Target, a HIT domain-containing protein: MFVLDSRLQQDSLVLGEFPLCQLLLSKDANYPWFILVPKRAGISELFELDAAEQQQLWQETTLLAEALKASYGADKMNVATLGNVVSQLHMHVIVRQRDDAAWPAPVWGKCAPVGYTDDQLQAVRQRLRGLQLAGYQEA

Starting nanobody, numbered sequentially along the chain: QVQLVESGGGLVQAGDSLRLSCAASGRIDSNFSLGWFRQAPGKERERVASIRLSDGSTDYADSVKGRFTISRDNAKRTLYLQMNTLKPEDTAVYYCAAREPGVGTYWGQGTQVTVSS

Folding the sequences together gives this model.
């Protein structure tokens, strides 16, 4: 039974889902910071997914990353999976700008998090709807 | 809900200096960045300079480094672009911008800068 890790639930908002992954938004509003979590129980490492699942994860990751880069006019996308604190496999997809709060460093540990307001969250949801991402269904 | 109003554009000769101003109103938090963009006819809008509000660090396009300086006056809520040693290729409409992470960018209406040779 797939259950989203409690720390991911605390630190992010569920935006919707793709065929394989749930899509989350980190609560840290300093960056447009999205997280894909494969809906598979007991998976902590990429290589624990079977070959078809690994391919699907990359398809959803690259689809999202490309659309976000264009939509936000990003200078770079950062894609990473870490897992030192939350062992459940999750893929970070982060929109980076040369003048963002952490540039050129990775976003971790650089700036105090700031929260989204309700209006800001609505703007993020509306942006995603406008992208019409293949296979994506809003929560 | 951020409003930006540029001023200070005009017609100048190559080698001259010009200072642009941008009056900002509305909610601007410390995680925003402020900046100047420009768009020449038939070209894409490009970033010229920006300042990160969290720590005051600046970034410049290579084409303007050493000639342009971005600065701000927090008390007056005003962003400046000092443009020195202007060249004909600096001719463009210049826009003030405020970027709210996660949400997007607010734009001013633009001010024309024309540099004659």
């Amino acid at each position: 039974m797939f259950v989203l890790d409690s720390r991911l639930q605390q630190d992010s908002l569920v935006l919707g889902e793709f065929p394989l992954c749930q899509l989350l938004l980190s609560k840290d509003a300093n960056y447009p910071w999205f997280i894909l979590v494969p809906k598979r129980a007991g998976i902590s490492e990429l290589f624990e997914l079977d070959a078809a699942e690994q391919q699907q994860l990359w398809q959803e990751t690259t689809l999202l990353a490309e659309a976000l880069k264009a939509s936000y006019g990003a200078d770079k996308m950062n894609v990473a999976t870490l897992g030192n604190v939350v062992s459940q496999l999750h893929m970070h997809v982060i929109v980076r700008q040369r003048d963002d709060a952490a540039w050129p460093a990775p976003v971790w540990g650089k700036c105090a998090p700031v929260g989204y307001t309700d209006d800001q969250l609505q703007a993020v949801r509306q942006r995603l709807r406008g992208l019409q991402l293949a296979g994506y269904q809003e929560a | 809900q951020v409003q930006l109003v540029e001023s200070g554009g005009g017609l100048v000769q190559a080698g001259d200096s010009l200072r642009l101003s941008c009056a900002a109103s509305g909610r601007i938090d410390s995680n925003f960045s402020l900046g100047w963009f420009r768009q020449a006819p038939g070209k894409e809008r490009e970033r010229v300079a920006s300042i990160r509000l969290s720590d005051g660090s600046t970034d410049y396009a290579d084409s303007v480094k050493g000639r342009f300086t971005i600065s701000r006056d927090n008390a007056k809520r005003t962003l400046y672009l000092q443009m020195n040693t202007l060249k004909p290729e600096d001719t463009a409409v210049y826009y003030c911008a405020a970027r709210e992470p996660g949400v997007g960018t607010y734009w001013g209406q633009g001010t024309q800068v024309t540099v004659s040779s």

All structures and binding outcomes here are computed predictions, not measurements.

## Trial 1: Ser33Lys

Ser33Lys, in the binder's CDR1, comes out far behind the starting design in the prediction. Serine packs against the target's Asp99 and hydrogen-bonds to it, while the mutant has no reliable pose. Lysine offers a complementary charge but may be too long for the space. The starting design remains the parent.

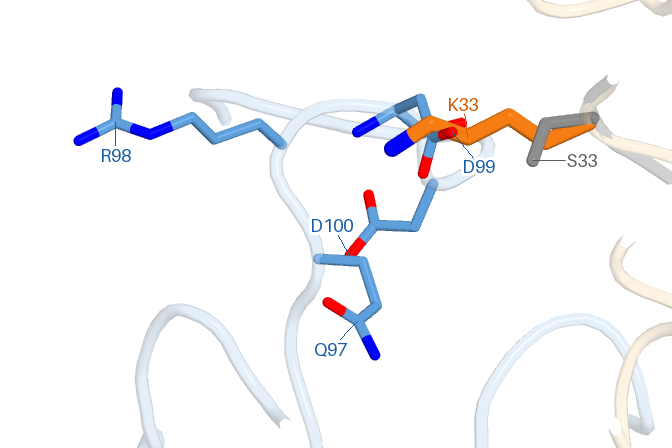
Ser33Lys laid onto the parent's pose near target residues Gln97 to Asp100, with the old side chain gray, the new one orange and the target's residues blue. Dashes in these pictures mark polar contacts in a single prediction; the text goes by what most predictions agree on, which may be fewer bonds.

## Trial 2: Asn31Asp + Pro101Leu

With Asn31Asp in CDR1 and Pro101Leu in CDR3, the binder is much less likely to bind, by the model. In the parent, Asn31 grazes the target's Ala29, Asn30 and Val114, and Pro101 rests on Asn30. The mutant finds no dependable placement, and the added charge and lost proline cannot be judged separately. Both are dropped.

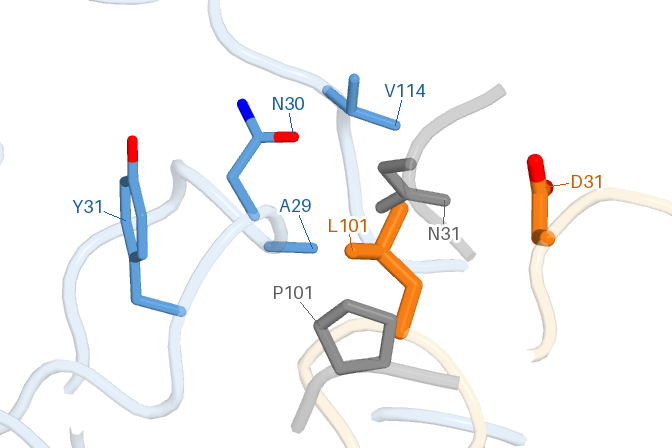
Asn31Asp + Pro101Leu beside the target's Ala29, Asn30, Tyr31 and Val114.

## Trial 3: Ser33Val + Ser54Asn

Ser33Val + Ser54Asn, in CDR1 and CDR2, outperforms the parent in silico. Valine still packs on the target's Asp99 but cannot keep serine's hydrogen bond, and position 54 makes no lasting contact before or after. Elsewhere, the binder's Arg99 gains a hydrogen bond to the Asp99 backbone, and its Gly102 trades a bond to Tyr72 for bonds to Ala29 and Tyr116. Neither mutation can be credited alone, and the pair becomes the parent.

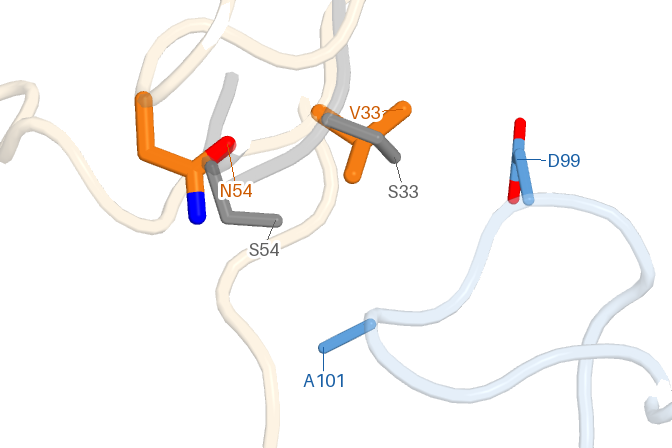
Ser33Val + Ser54Asn with the target's Asp99 and Ala101.

## Trial 4: Val103Thr

Val103Thr, in CDR3, underperforms in silico. Threonine keeps the packing on the target's Gln120 and the backbone hydrogen bond to Arg127, but leans on Ala123 instead of Tyr116. The two side chains are similar in shape, so the site may prefer a methyl to a hydroxyl. Valine stays.

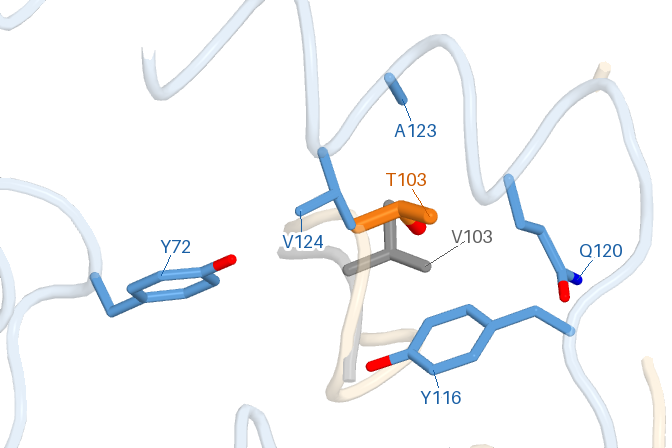
Val103Thr among the target's Tyr72, Tyr116, Gln120, Ala123 and Val124.

## Trial 5: Pro101Tyr + Gly102Ile

The CDR3 pair Pro101Tyr + Gly102Ile is predicted to be severely damaging. The parent's proline packs on the target's Asn30, and its glycine backbone bonds to Ala29 and Tyr116. The mutant settles into no trustworthy pose. Enlarging both neighbors may overcrowd or reshape the loop, though either could be responsible. The parent is unchanged.

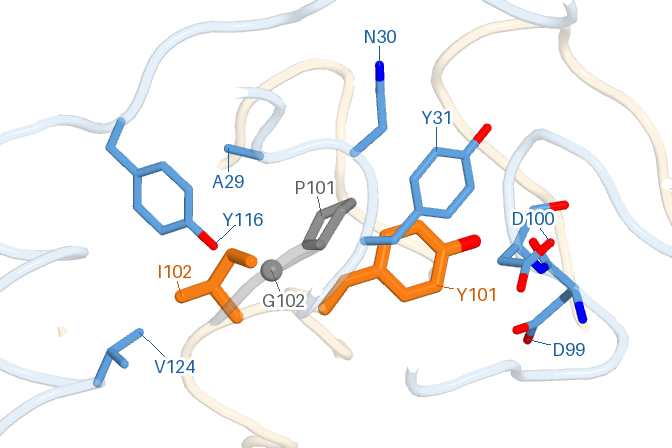
Pro101Tyr + Gly102Ile near the target's Ala29, Asn30, Tyr31, Asp99 and Tyr116.

## Trial 6: Gly102Val

Gly102Val on its own comes out ahead in the prediction. Glycine offers only backbone hydrogen bonds, whereas valine packs against the target's Ala29, Tyr31, Pro32, Tyr116 and Gln120, with its backbone now bonded to Tyr72. It appears to fill a largely hydrophobic pocket that glycine leaves empty. The binder's Asn31 and Arg52 also gain hydrogen bonds, to Asn30 and the Trp103 backbone respectively. Val102 is carried forward.

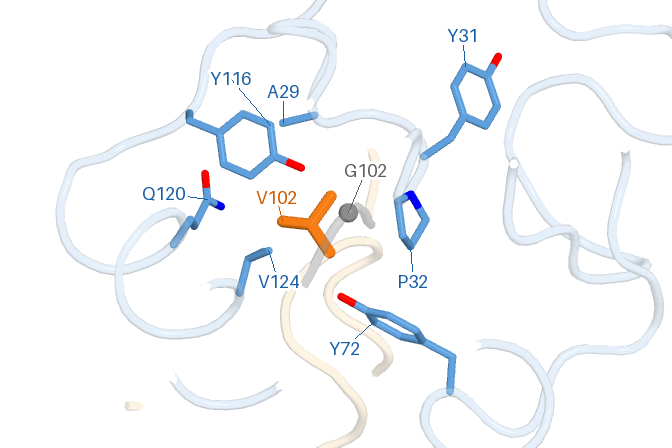
Gly102Val surrounded by the target's Ala29, Tyr31, Pro32, Tyr72, Tyr116 and Gln120.

## Trial 7: Gly104His

Gly104His, further along CDR3, falls far behind in the prediction. Glycine only brushes the target's Arg127, histidine makes no persistent contact, and the new bonds from the binder's Asn31 and Arg52 disappear. The local contacts do not explain so large a drop, though the loop may need glycine's backbone freedom. Gly104 stays.

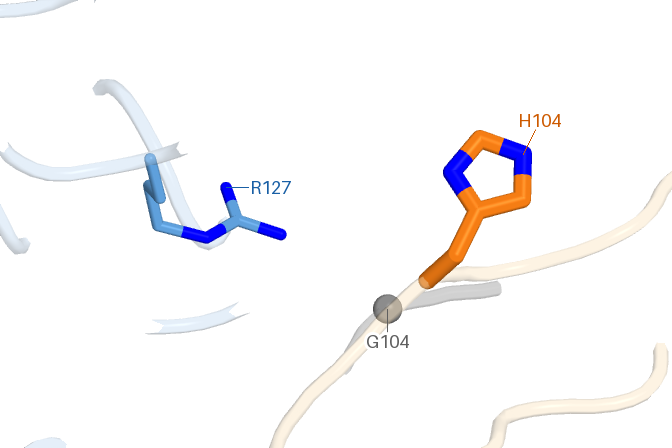
Gly104His near the target's Arg127.

## Trial 8: Pro101Lys

By the model, Pro101Lys makes binding much less likely. Proline lightly touches the target's Ala29, Asn30, Pro32 and Tyr72. Lysine adds a hydrogen bond to Asn30, but the binder's Asn31 loses its own, and Arg52 lets go of Asp99 and Trp103. Proline's value may lie in shaping CDR3 more than in direct contact, and it is retained.

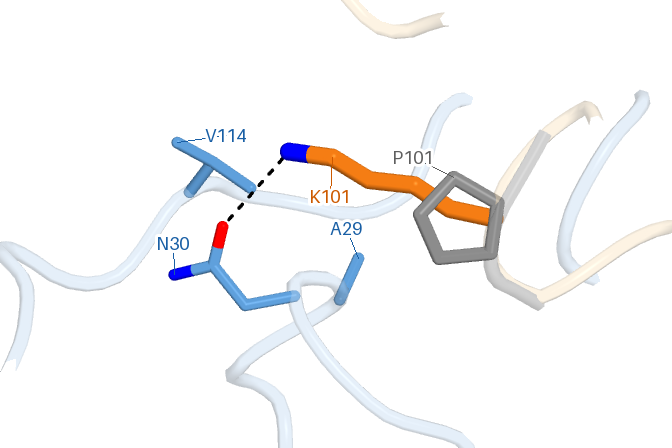
Pro101Lys beside the target's Ala29, Asn30 and Val114.

## Trial 9: Arg52Val

In CDR2, Arg52Val underperforms by a wide margin in silico. Arginine lies against the target's Asp99 and hydrogen-bonds to the backbone of Asp100 and Trp103. Valine, short and nonpolar, holds no stable contact. Arginine's reach and hydrogen-bond donors seem to anchor this target loop, and the parent keeps it.

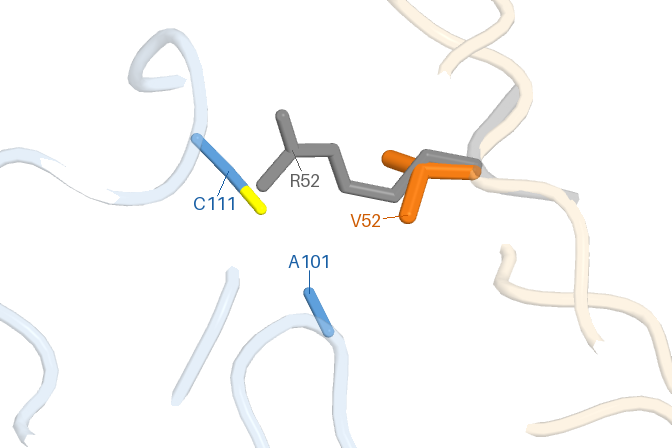
Arg52Val, with the old binder laid onto the new pose, near the target's Ala101 and Cys111.

## Trial 10: Arg52Lys + Arg99Gln

Arg52Lys + Arg99Gln, in CDR2 and CDR3, is predicted to be highly damaging. Lys52 preserves the contacts with the target's Asp99 and Asp100 but not the bond to Trp103. Neutral Gln99 loses arginine's salt bridge to Asp99 and its packing on Gln97. Either loss could matter, and both arginines stay.

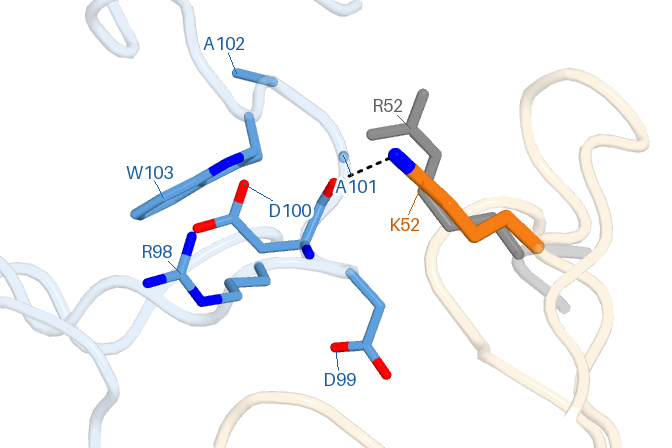
Arg52Lys beside the target's loop from Arg98 to Trp103.

## Trial 11: Val33Ser

Val33Ser, restoring the original CDR1 residue, is predicted to be advantageous. Serine packs on the target's Asp99 as valine does and also hydrogen-bonds to it, while the binder's Ser50 gives up its bond there. The binder's Arg99 regains its bond to the Asp99 backbone. A small hydroxyl seems to suit this carboxylate best, which suggests that Val33 was not the helpful part of trial 3, although the background has since changed. This design becomes the parent.

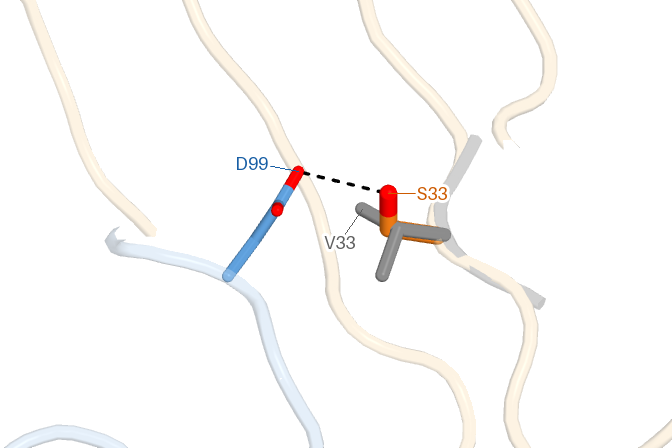
Val33Ser next to the target's Asp99.

## Trial 12: Asp59Phe

Asp59Phe, in CDR2, comes out behind in the prediction. Aspartate forms a salt bridge with the target's Arg98, while phenylalanine only packs on Arg98 and Asp99. Charge pairing probably serves this polar patch better, especially with the binder's positive framework residue Arg47 close to Arg98. Asp59 is kept.

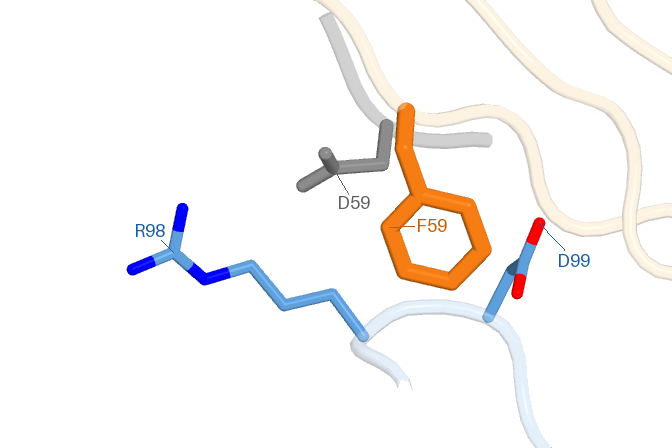
Asp59Phe against the target's Arg98 and Asp99.

## Trial 13: Glu100Asn

With Glu100Asn in CDR3, the binder is far less likely to bind, by the model. Glutamate hydrogen-bonds to the target's Gln120, which the shorter, neutral asparagine hardly reaches. The salt bridge from the binder's Asp59 to Arg98 also goes, hinting at a wider shift. The mutation is discarded.

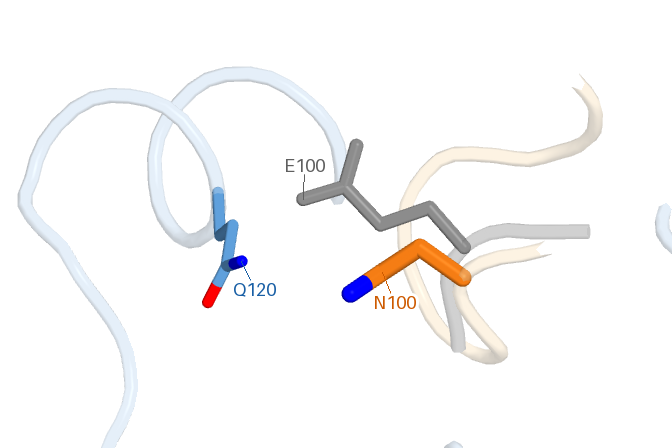
Glu100Asn near the target's Gln120.

## Trial 14: Val103Tyr

Val103Tyr strongly underperforms the parent in silico. Tyrosine still packs on the target's Gln120 and Ala123 and adds a hydrogen bond to the Asp119 backbone. However, valine's backbone bond to Arg127 is lost, as is the binder's salt bridge to Arg98. The ring may be too bulky to sit against this helix without displacing the binder, so valine remains.

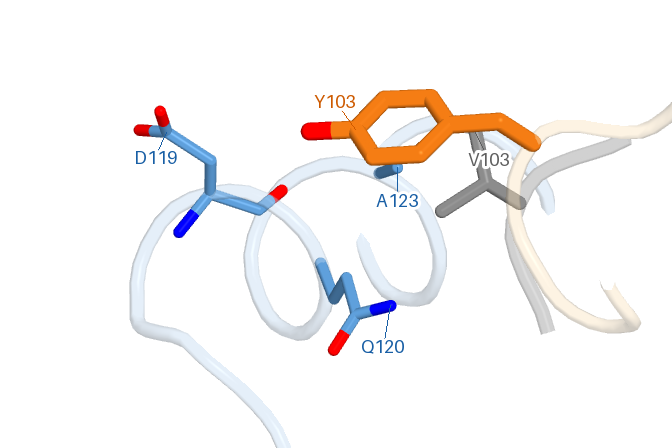
Val103Tyr along the target's Asp119, Gln120 and Ala123.

## Trial 15: Asn31Gln + Arg99His

Asn31Gln + Arg99His, in CDR1 and CDR3, lands far behind in the prediction. Gln31 packs on the target's Asn30 but moves its hydrogen bond from there to Gln120. His99 still packs on Gln97 and hydrogen-bonds to Asp99, without the salt bridge. That missing charge pair echoes trial 10, though neither trial isolates it. Neither mutation is kept.

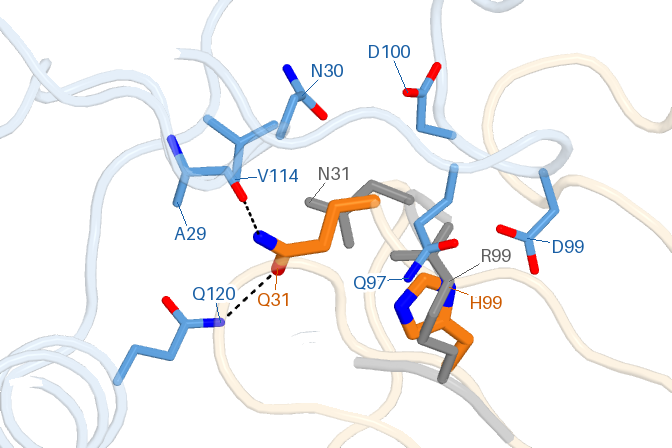
Asn31Gln + Arg99His with the target's Asn30, Gln97, Asp99 and Gln120.

## Trial 16: Asp59Arg + Pro101Gly

The model rates Asp59Arg + Pro101Gly, in CDR2 and CDR3, as much less likely to bind. Arg59 bonds to the backbone of the target's Arg98 and Trp103, but puts a like charge where the salt bridge was. Gly101 loses proline's packing on Asn30 and only skims Pro32 and Tyr72. Repulsion and a looser loop are both plausible causes. The parent stands.

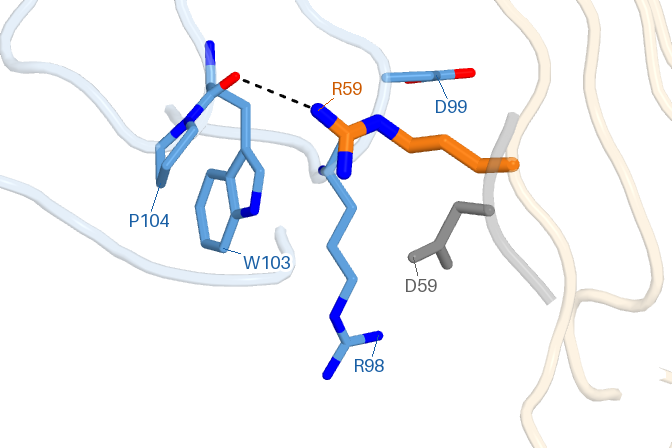
Asp59Arg beside the target's Arg98, Asp99, Trp103 and Pro104.

## Trial 17: Ser50Arg + Asn54Phe

Ser50Arg + Asn54Phe, both in CDR2, is predicted to be very damaging. Arg50 packs on the target's Asp99 as serine does, gaining no salt bridge. In this parent, Asn54 packs on Ala101 and bonds to its backbone, whereas phenylalanine contacts Cys111 instead. The binder's bridge to Arg98 also breaks. Either larger side chain could be crowding the loop, and both are dropped.

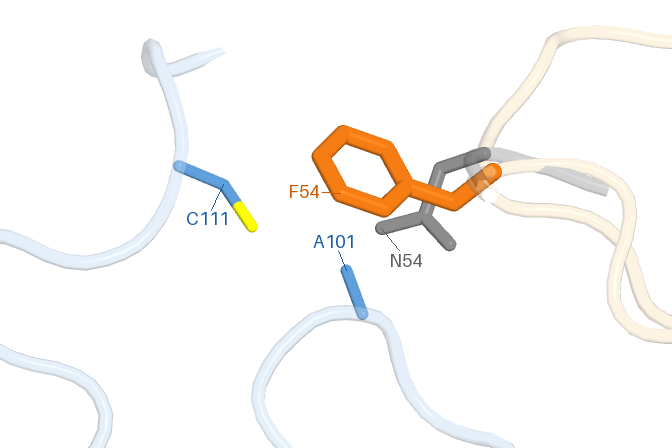
Asn54Phe with the target's Ala101 and Cys111.

## The final design and the target's preferences

The best design is the parent from trial 11. It differs from the start by Ser54Asn + Gly102Val and comes out far ahead of it in the prediction.

Final sequence: QVQLVESGGGLVQAGDSLRLSCAASGRIDSNFSLGWFRQAPGKERERVASIRLNDGSTDYADSVKGRFTISRDNAKRTLYLQMNTLKPEDTAVYYCAAREPVVGTYWGQGTQVTVSS

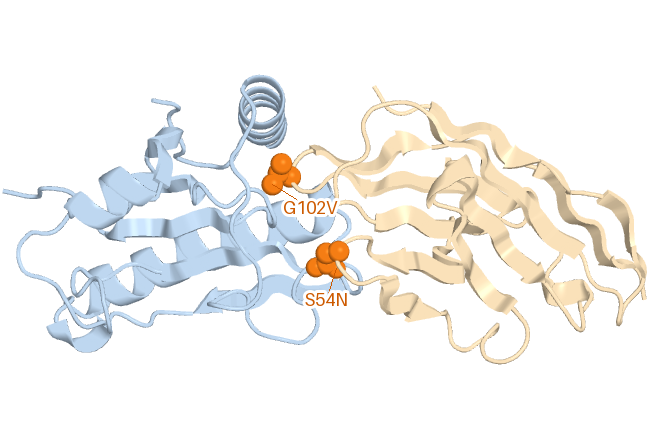
The final complex, with the target pale blue, the binder pale orange and the side chains that differ from the start as orange spheres.

The predictions favor a polar grip on the target's loop from Gln97 to Trp103. Around its Asp99, the binder does best with a small hydroxyl at position 33 and arginines at 52 and 99, the first bonding to the loop's backbone and the second forming a salt bridge. An acidic residue at 59 pairs with Arg98. Asn54 bonds to the Ala101 backbone, though its contribution and that of Arg99 are never tested alone.

In CDR3, they favor compact hydrophobic side chains: Val102 in the pocket lined by the target's Tyr31, Pro32 and Tyr116, and Val103 against the helix bearing Gln120 and Ala123. Glu100 reaches Gln120, while Pro101 and Gly104 probably maintain the loop's shape.

The predictions argue against a long side chain at binder position 33, a polar or bulky one at 103, shortening 52 or 100, removing either salt bridge, and replacing Pro101 or Gly104. A new hydrogen bond, as with Lys101 or Tyr103, does not appear to repay the loss of established contacts.